Substitutions in a nanobody designed against a Dermacoccus 8-oxo-dGTP diphosphatase

The target was 8-oxo-dGTP diphosphatase from Dermacoccus, possibly one domain of the full protein: MTSATPLETCLVLVTRTSDGADEVLLGRKLRGFGRSRVVAPGGKIDAGESAQEAAARELEEETGLRAQTLAPAGVLDFRFSHDALTQDMRAHVFIASDALGAVQDSDEIAGRWVRQDEIPYVEMWPDARHWMPRALAGTLRRALFVYGADGVTLERFEL

The starting binder was a nanobody of 119 residues: QVQLVESGGGLVQPGGSLRLSCAASGFTIKYYDTYWVRQAPGKGPEWLSHMEGRSGSTKYTDSVKGRFTISRDNAKNTLYLQMNSLKPDDTAVYYCVAEGGHLVDLYYWGQGTQVTVSS

The predicted pose of the binder on its target:
Amino acid sequence: MTSATPLETCLVLVTRTSDGADEVLLGRKLRGFGRSRVVAPGGKIDAGESAQEAAARELEEETGLRAQTLAPAGVLDFRFSHDALTQDMRAHVFIASDALGAVQDSDEIAGRWVRQDEIPYVEMWPDARHWMPRALAGTLRRALFVYGADGVTLERFEL
Amino acid sequence: QVQLVESGGGLVQPGGSLRLSCAASGFTIKYYDTYWVRQAPGKGPEWLSHMEGRSGSTKYTDSVKGRFTISRDNAKNTLYLQMNSLKPDDTAVYYCVAEGGHLVDLYYWGQGTQVTVSS
């Protein structure tokens, strides 16, 4: 598959340990009409930004949290059918284990702390169950996910 | 190339009806969430109705519930808005919107069609 440069994006897995449980910050995107998928904070990398700068900005914009450090935790490549309503994307994944502040809802996401052993993968994009455990464990390097024409069926992946 | 082309707008008297069409090309409409959005002069966009791509499930904002009906014809790759009991407050440009993307939501807008409700 030959494609243009992928849309460069970032994802932040904000982690904490609370009452002996390891947690990650996830949430739903907000809009007036209904349910969206459960996602981690993240978004587009703007022109002139590094992936790390974008991750810090998106985290603060979406949740109010400020990361003190952002540890690289892998790269995801997404390929889509030419007749899907999307474009190829690359995500730079970061771990933030030391974020400051209290989670605040934004116009885009309502975030909640979720136990890492209770992550609701069925409510997330189908790729998440393959890469997120590896990213949280520090063993993700690079993964490829290939989606079909409906934009939601994961046709193949390479870890 | 992705395109959404609205049609069916026009001038109508209060209490009248119009049916808007949105012809989609470059993608298969039934796979994606779609919306009707209107923008009246001097106001922000108002998201009126939603159709879930997978389920076909529909939702409406309170201002149009019971008067407007979103539907689609998958064979024609076309989204519709049936508008009944039109009021002067319904005067606006009406847009068809499709939601794609993955990590980042991508919204694809048509050019819009003018609806004017006046005596």
């Amino acid at each position: 598959m030959t494609s243009a440069t992928p849309l460069e994006t970032c994802l932040v897995l904000v982690t904490r340990t609370s009452d002996g449980a390891d947690e990650v910050l996830l949430g739903r995107k907000l809009r007036g009409f209904g349910r969206s998928r459960v996602v981690a904070p993240g978004g587009k990398i703007d022109a002139g930004e590094s992936a790390q700068e974008a991750a810090a900005r998106e985290l603060e914009e979406e949740t109010g949290l400020r990361a003190q450090t952002l540890a690289p935790a892998g790269v995801l490549d997404f390929r889509f059918s030419h007749d899907a309503l999307t474009q190829d994307m690359r995500a730079h994944v970061f771990i933030a284990s030391d974020a400051l502040g209290a989670v605040q809802d934004s116009d885009e996401i309502a975030g909640r702390w979720v136990r890492q052993d209770e992550i609701p993968y069925v409510e997330m994009w189908p790729d998440a169950r393959h890469w997120m455990p590896r990213a949280l464990a520090g063993t993700l390097r690079r993964a490829l996910f290939v989606y079909g024409a409906d934009g939601v069926t994961l046709e193949r992946f390479e870890l | 190339q992705v395109q959404l082309v609205e049609s069916g707008g026009g001038l109508v008297q209060p209490g009248g009806s119009l049916r808007l069409s949105c012809a989609a090309s470059g993608f298969t409409i039934k796979y994606y969430d779609t919306y009707w959005v209107r923008q009246a002069p001097g106001k922000g966009p108002e998201w009126l109705s939603h159709m879930e791509g997978r389920s076909g499930s529909t939702k409406y904002t309170d201002s149009v519930k019971g008067r407007f009906t979103i539907s689609r014809d998958n064979a024609k790759n076309t989204l519709y808005l049936q508008m009944n009991s039109l009021k002067p407050d319904d005067t606006a440009v009406y847009y068809c919107v499709a939601e794609g993307g993955h990590l980042v939501d991508l919204y694809y807008w048509g050019q819009g069609t003018q609806v004017t409700v006046s005596s």

The site on the target combined a largely hydrophobic patch, including Leu11, Phe78, Phe80, Met89 and Trp125, with loops carrying Phe33, Leu85 and Ala149 to Gly151. The nanobody's CDR3 reached into the patch, CDR1 lay against the Leu85 and Ala149 loops, and CDR2 met Phe33. Residues are numbered sequentially along each chain, without an antibody numbering scheme.

All structures and binding outcomes here are computer predictions, and none was measured. Each mutant was compared with its parent, the best design up to that point.

The first mutant was Gly100Asp, in CDR3, where the glycine only grazed the target's Leu85. Its predicted grip on the target loosened sharply. The model could not place the complex with confidence, so there were no new contacts to read. A side chain may be hard to fit here, and a charged one would be poor company for leucine.

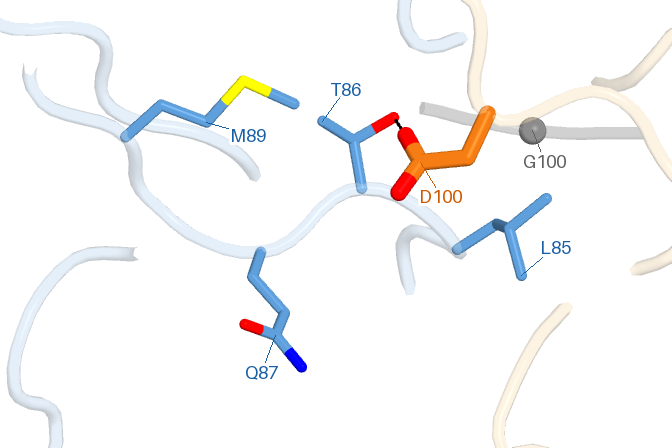
Gly100Asp near the target's Leu85, Thr86, Gln87 and Met89, with the old side chain in gray, the new one in orange and target residues in blue. Only one of the repeated predictions is pictured each time, with dashes for its possible hydrogen bonds; the text goes by what most predictions agree on, which may be fewer bonds.

Gly100Lys put a long, positive side chain on that same lightly engaged position. Per the model, it probably lowered affinity. The lysine packed against the target's Leu85 and its backbone bonded to Thr86, but the binder's Glu99 lost a salt bridge to the target's Arg31, and the binder's Tyr32 and Gly101 each lost a hydrogen bond. Since both charges fared badly, the likelier problem was giving up glycine's small size and flexibility.

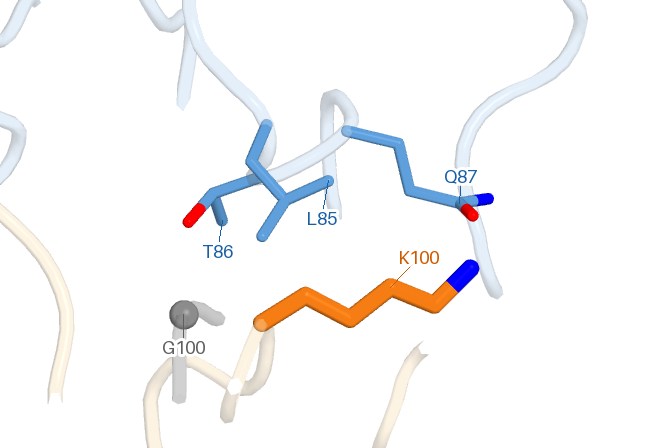
Gly100Lys with the target's Leu85, Thr86 and Gln87.

Tyr32Ser changed a CDR1 residue that packed on the target's Ala84, Leu85 and Asp150 and hydrogen-bonded to the backbone of Leu85 and Ala149. The substitution was predicted to be detrimental to binding. Serine barely reached Leu85. It kept a hydroxyl group, but apparently could not span the two target loops as the ring had.

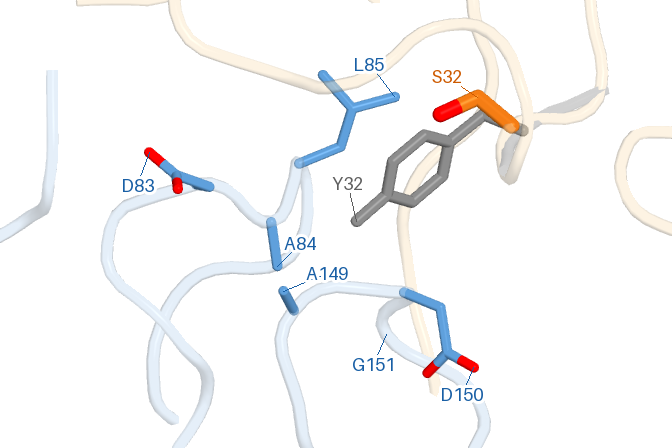
Tyr32Ser with the target's Ala84, Leu85, Ala149 and Asp150.

Tyr32Arg replaced the same bridging tyrosine with a long, charged residue. The modelled grip loosened. Arginine formed a salt bridge with the target's Asp83, packed on Leu85 and bonded to Thr86, yet let go of Ala149 and Asp150. New contacts on one loop seemed not to make up for losing the other.

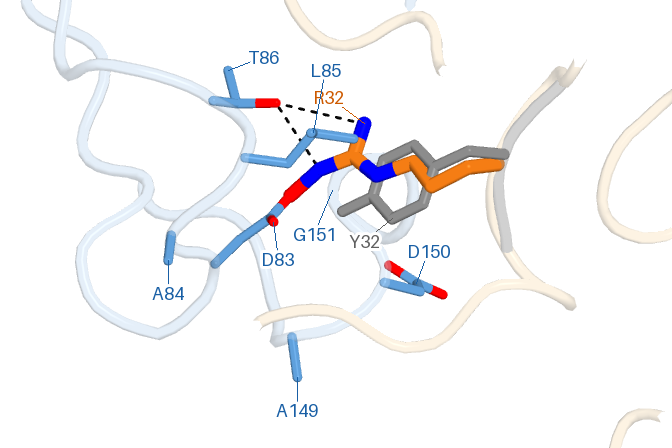
Tyr32Arg with the target's Asp83, Leu85, Thr86, Ala149 and Asp150.

Gly101Met altered a CDR3 glycine whose backbone hydrogen-bonded to the backbone of the target's Leu85. According to the model, affinity probably fell a long way. No reliable pose emerged. Backbone pairing needs the chains to approach closely, and a side chain may have obstructed that.

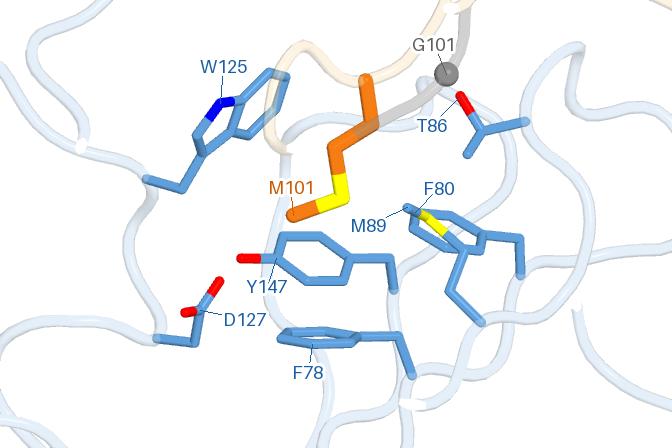
Gly101Met near the target's Phe78, Phe80, Thr86, Met89 and Trp125.

Val104Met lengthened a CDR3 side chain that nestled against the target's Leu7, Thr9, Gly43 and Lys44. It was predicted to harm binding. Methionine kept these partners except Leu7, while the binder's Leu103 slipped off the target's Ala91 and the binder's Gly101 lost its backbone bond. The spot probably suited a compact hydrophobic group better than a long one.

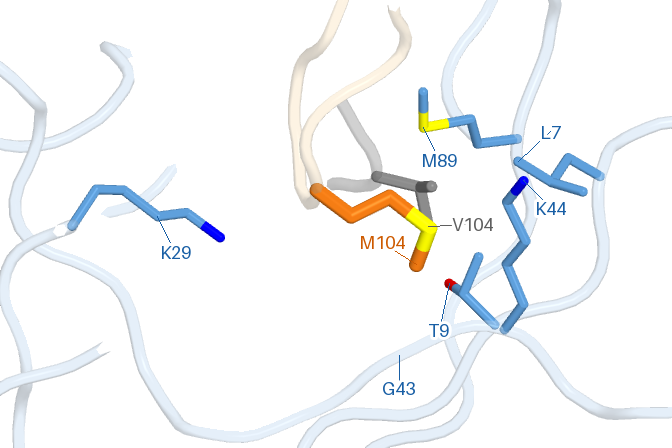
Val104Met with the target's Leu7, Thr9, Gly43 and Lys44.

His102Tyr enlarged the CDR3 ring that sat among the target's Phe78, Phe80, Met89, Trp125 and Tyr147 and hydrogen-bonded to Asp127. The predicted hold on the target weakened. Tyrosine kept a bond to Asp127 but lost Tyr147, and the binder's Gly101, Leu103 and Leu106 each gave up a contact. The larger ring may have nudged the loop out of place.

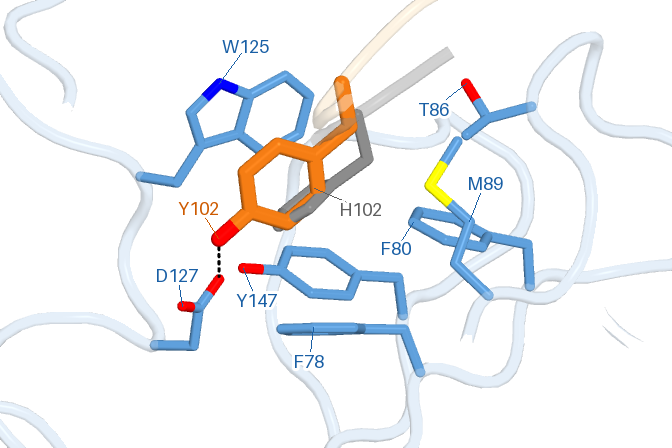
His102Tyr with the target's Phe78, Phe80, Trp125, Asp127 and Tyr147.

Val104Thr swapped a methyl for a hydroxyl in the valine that lay against the target's Leu7 and Gly43. Per the model, this probably cut affinity severely. The complex had no dependable pose. Threonine is nearly the same shape as valine, so together with the methionine result this suggested a need for both small size and nonpolar character.

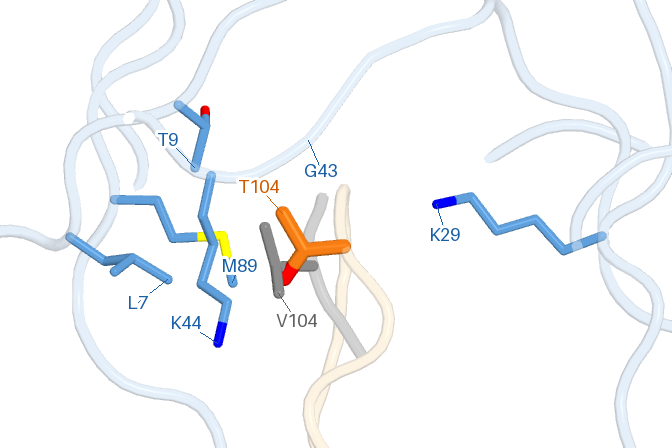
Val104Thr near the target's Leu7, Thr9, Gly43 and Lys44.

Phe27Tyr added a hydroxyl to a CDR1 ring that rested on the target's Leu85. It was predicted to benefit binding, and this mutant became the parent. Tyrosine packed on Leu85 just as phenylalanine had, with no new hydrogen bond to the target, so the contacts did not explain the gain.

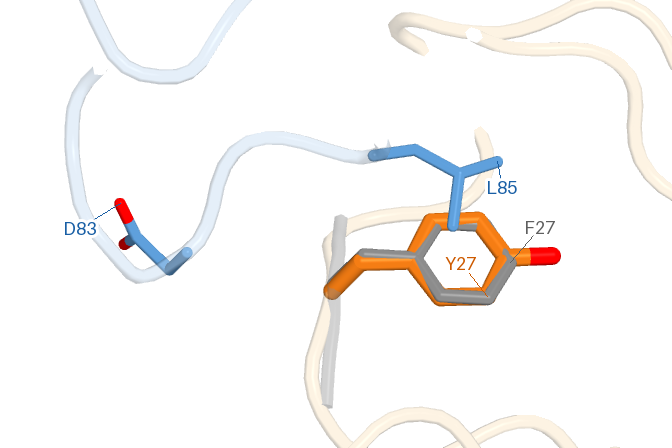
Phe27Tyr with the target's Asp83 and Leu85.

His102Tyr was then made in the Phe27Tyr parent, where the histidine still sat in the aromatic pocket and bonded to the target's Asp127. The computed grip neither tightened nor loosened appreciably, and the parent was kept. Tyrosine again held Asp127 and lost Tyr147. Elsewhere, the binder's His50 and Lys59 stopped packing on the target's Phe33, while the binder's Asp33 gained a salt bridge to the target's Arg35. Such gains and losses may have roughly cancelled.

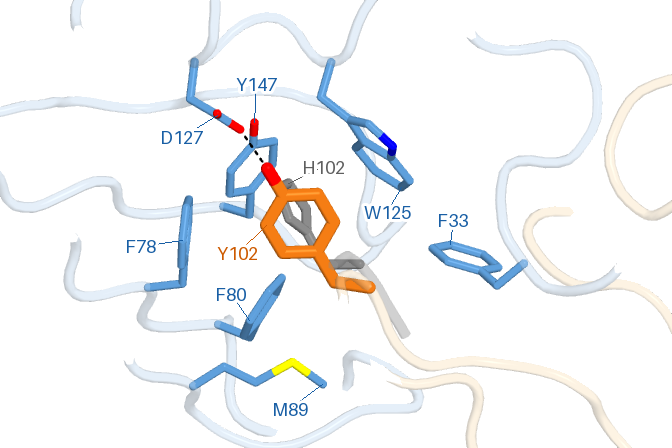
His102Tyr with the target's Phe33, Phe78, Trp125, Asp127 and Tyr147.

Tyr35Ser removed a ring at the end of CDR1 that, in this parent, packed on the target's Phe33. The model indicated that it probably boosted affinity, and Phe27Tyr + Tyr35Ser became the parent. Serine made no persistent contact with the target. Removing bulk may have let neighboring residues settle better, but the contacts alone did not account for the improvement.

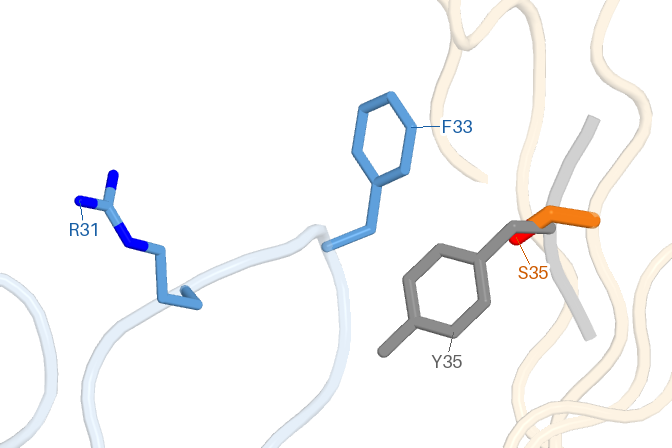
Tyr35Ser with the target's Arg31 and Phe33.

Tyr32Val returned to the bridging tyrosine, which now bonded to the backbone of the target's Gly151 as well as Leu85 and Ala149. It was predicted to be highly detrimental. Valine packed on Ala84 and Leu85 but made none of those bonds. Like serine and arginine, it left the target's Ala149 loop unheld, the most plausible shared cause.

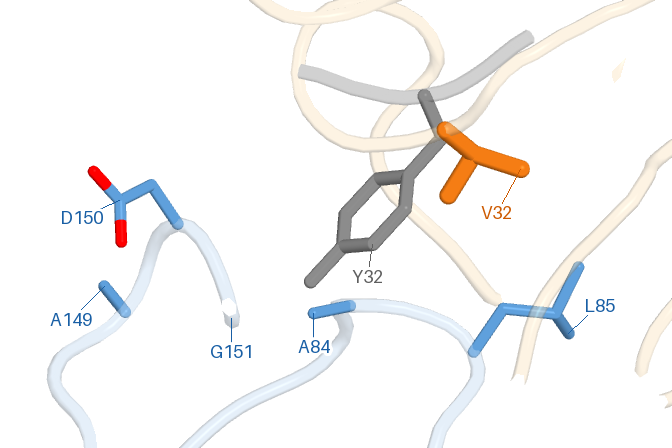
Tyr32Val with the target's Ala84, Leu85, Ala149, Asp150 and Gly151.

His102Tyr was next made in the double mutant, whose histidine had the same pocket contacts as before. The predicted grip loosened greatly. Tyrosine once more kept the target's Asp127 and lost Tyr147, and the binder's Tyr32 lost its bond to the target's Gly151. Similar local contacts had thus accompanied a plain loss, little change and a large loss. The cost seemed to depend on how the rest of each parent adjusted, and tyrosine never came out ahead.

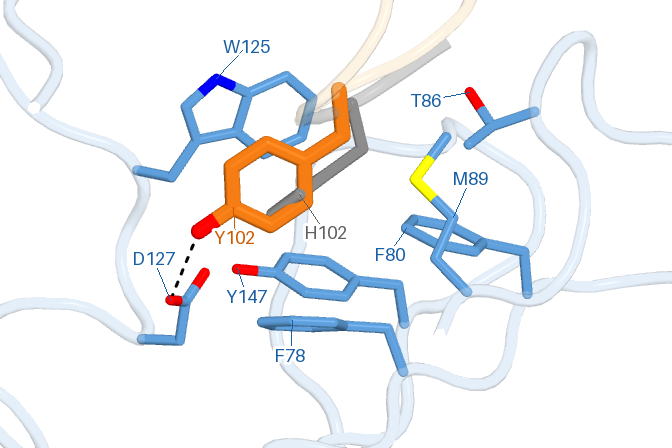
His102Tyr with the target's Phe78, Phe80, Met89, Trp125, Asp127 and Tyr147.

Tyr108Ser shortened a residue near the end of CDR3 that packed on the target's Leu85. Per the model, affinity probably dropped. Serine only brushed Leu85, and the binder's Gly101 lost its backbone bond to that residue. The ring likely helped enclose the leucine and steady the nearby pairing.

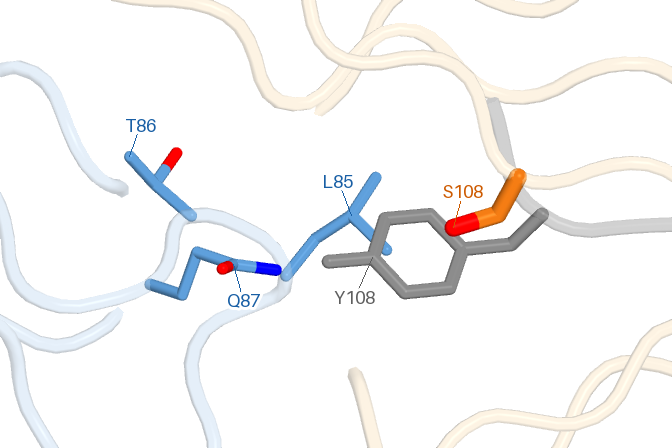
Tyr108Ser with the target's Leu85, Thr86 and Gln87.

Gly100Tyr placed an aromatic ring where glycine had skimmed the target's Leu85. The substitution was predicted to damage binding badly. Like lysine, tyrosine packed on Leu85 and made a backbone bond to Thr86, but the binder's Tyr32 came away from the target's Ala149, Asp150 and Gly151. Negative, positive and aromatic replacements had all lost ground, pointing to a need for glycine itself.

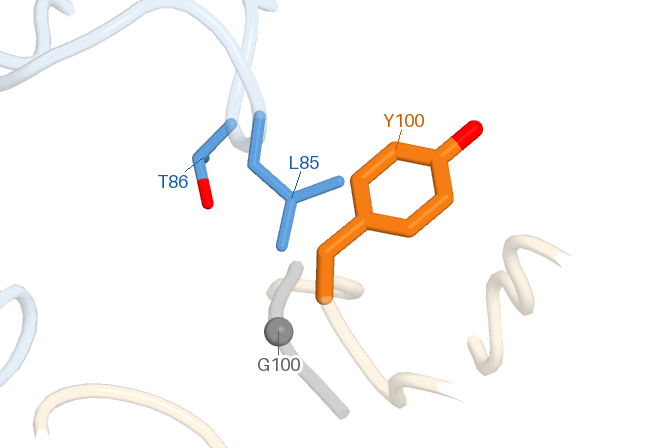
Gly100Tyr with the target's Leu85 and Thr86.

Gly101Leu added a branched hydrophobic group to the glycine that paired with the backbone of the target's Leu85. The modelled grip slackened drastically. Leucine packed on the target's Arg31 and Trp125, but the backbone pairing was gone, and the binder's Leu103 left the target's Met89 and Ala91. As with methionine, bulk here probably kept CDR3 from seating properly.

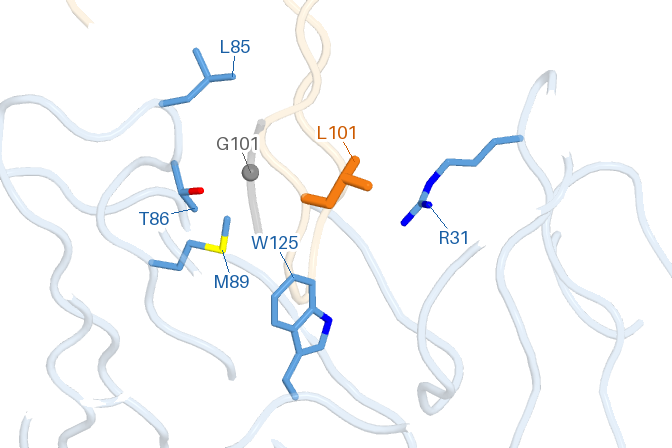
Gly101Leu with the target's Arg31, Leu85, Met89 and Trp125.

Asp105Asn neutralized a CDR3 residue that formed a salt bridge with the target's Lys29. In the model, it probably reduced affinity. Asparagine hardly touched Lys29, and the binder's Leu103 lost its backbone bond to that lysine too. Because the two side chains are so similar in size, the missing charge was the likely reason.

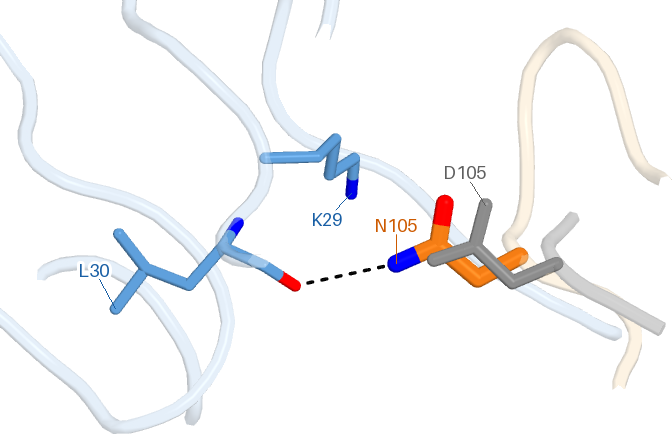
Asp105Asn with the target's Lys29 and Leu30.

Ala98Trp put a large ring at the base of CDR3, where alanine made only glancing contact with the target's Leu85. It was predicted to be very harmful to binding. The model found no convincing arrangement of the complex. There may simply have been no room for tryptophan beside the leucine.

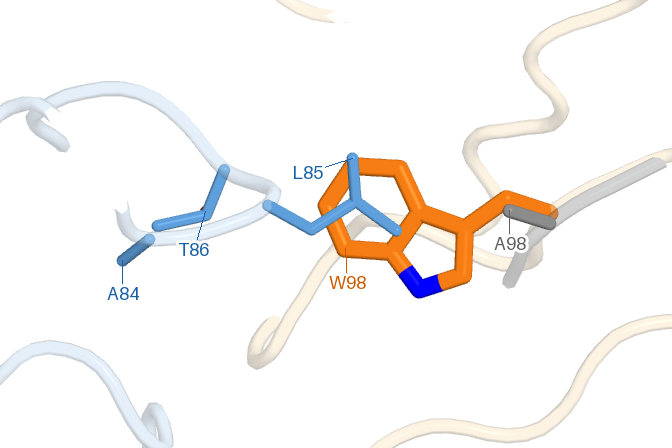
Ala98Trp laid onto the parent's pose, near the target's Ala84, Leu85 and Thr86.

The best design overall was Phe27Tyr + Tyr35Ser. It was predicted to bind far better than the starting nanobody, although its modelled interface was only moderately confident.

Its sequence was: QVQLVESGGGLVQPGGSLRLSCAASGYTIKYYDTSWVRQAPGKGPEWLSHMEGRSGSTKYTDSVKGRFTISRDNAKNTLYLQMNSLKPDDTAVYYCVAEGGHLVDLYYWGQGTQVTVSS

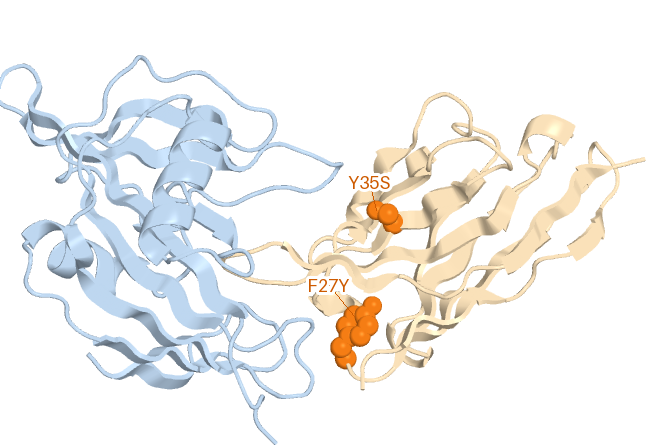
The final complex, with the target in pale blue, the binder in pale orange and the side chains that differ from the start as orange spheres.

For this target, the predictions favor a binder that surrounds the target's Leu85 with rings at positions 27, 32 and 108. Tyrosine is preferred to phenylalanine at 27, and at 32 it has the reach and hydroxyl to hold the target's Ala149 loop as well. In CDR3, they favor histidine at 102 for the aromatic pocket and the target's Asp127, a compact nonpolar valine at 104, and a negative charge at 105 facing the target's Lys29. The binder's Leu103 and Leu106 cover the target's Met89, and its His50 and Lys59 meet the target's Phe33, though these positions were not varied.

The predictions also favor keeping the binder small in places: alanine at 98, glycine at 100 and 101, and serine over tyrosine at 35. They count against adding bulk at those positions, making 104 longer or polar, removing the charge at 105, and trading away the rings at 32 and 108, even when a replacement brings new contacts of its own.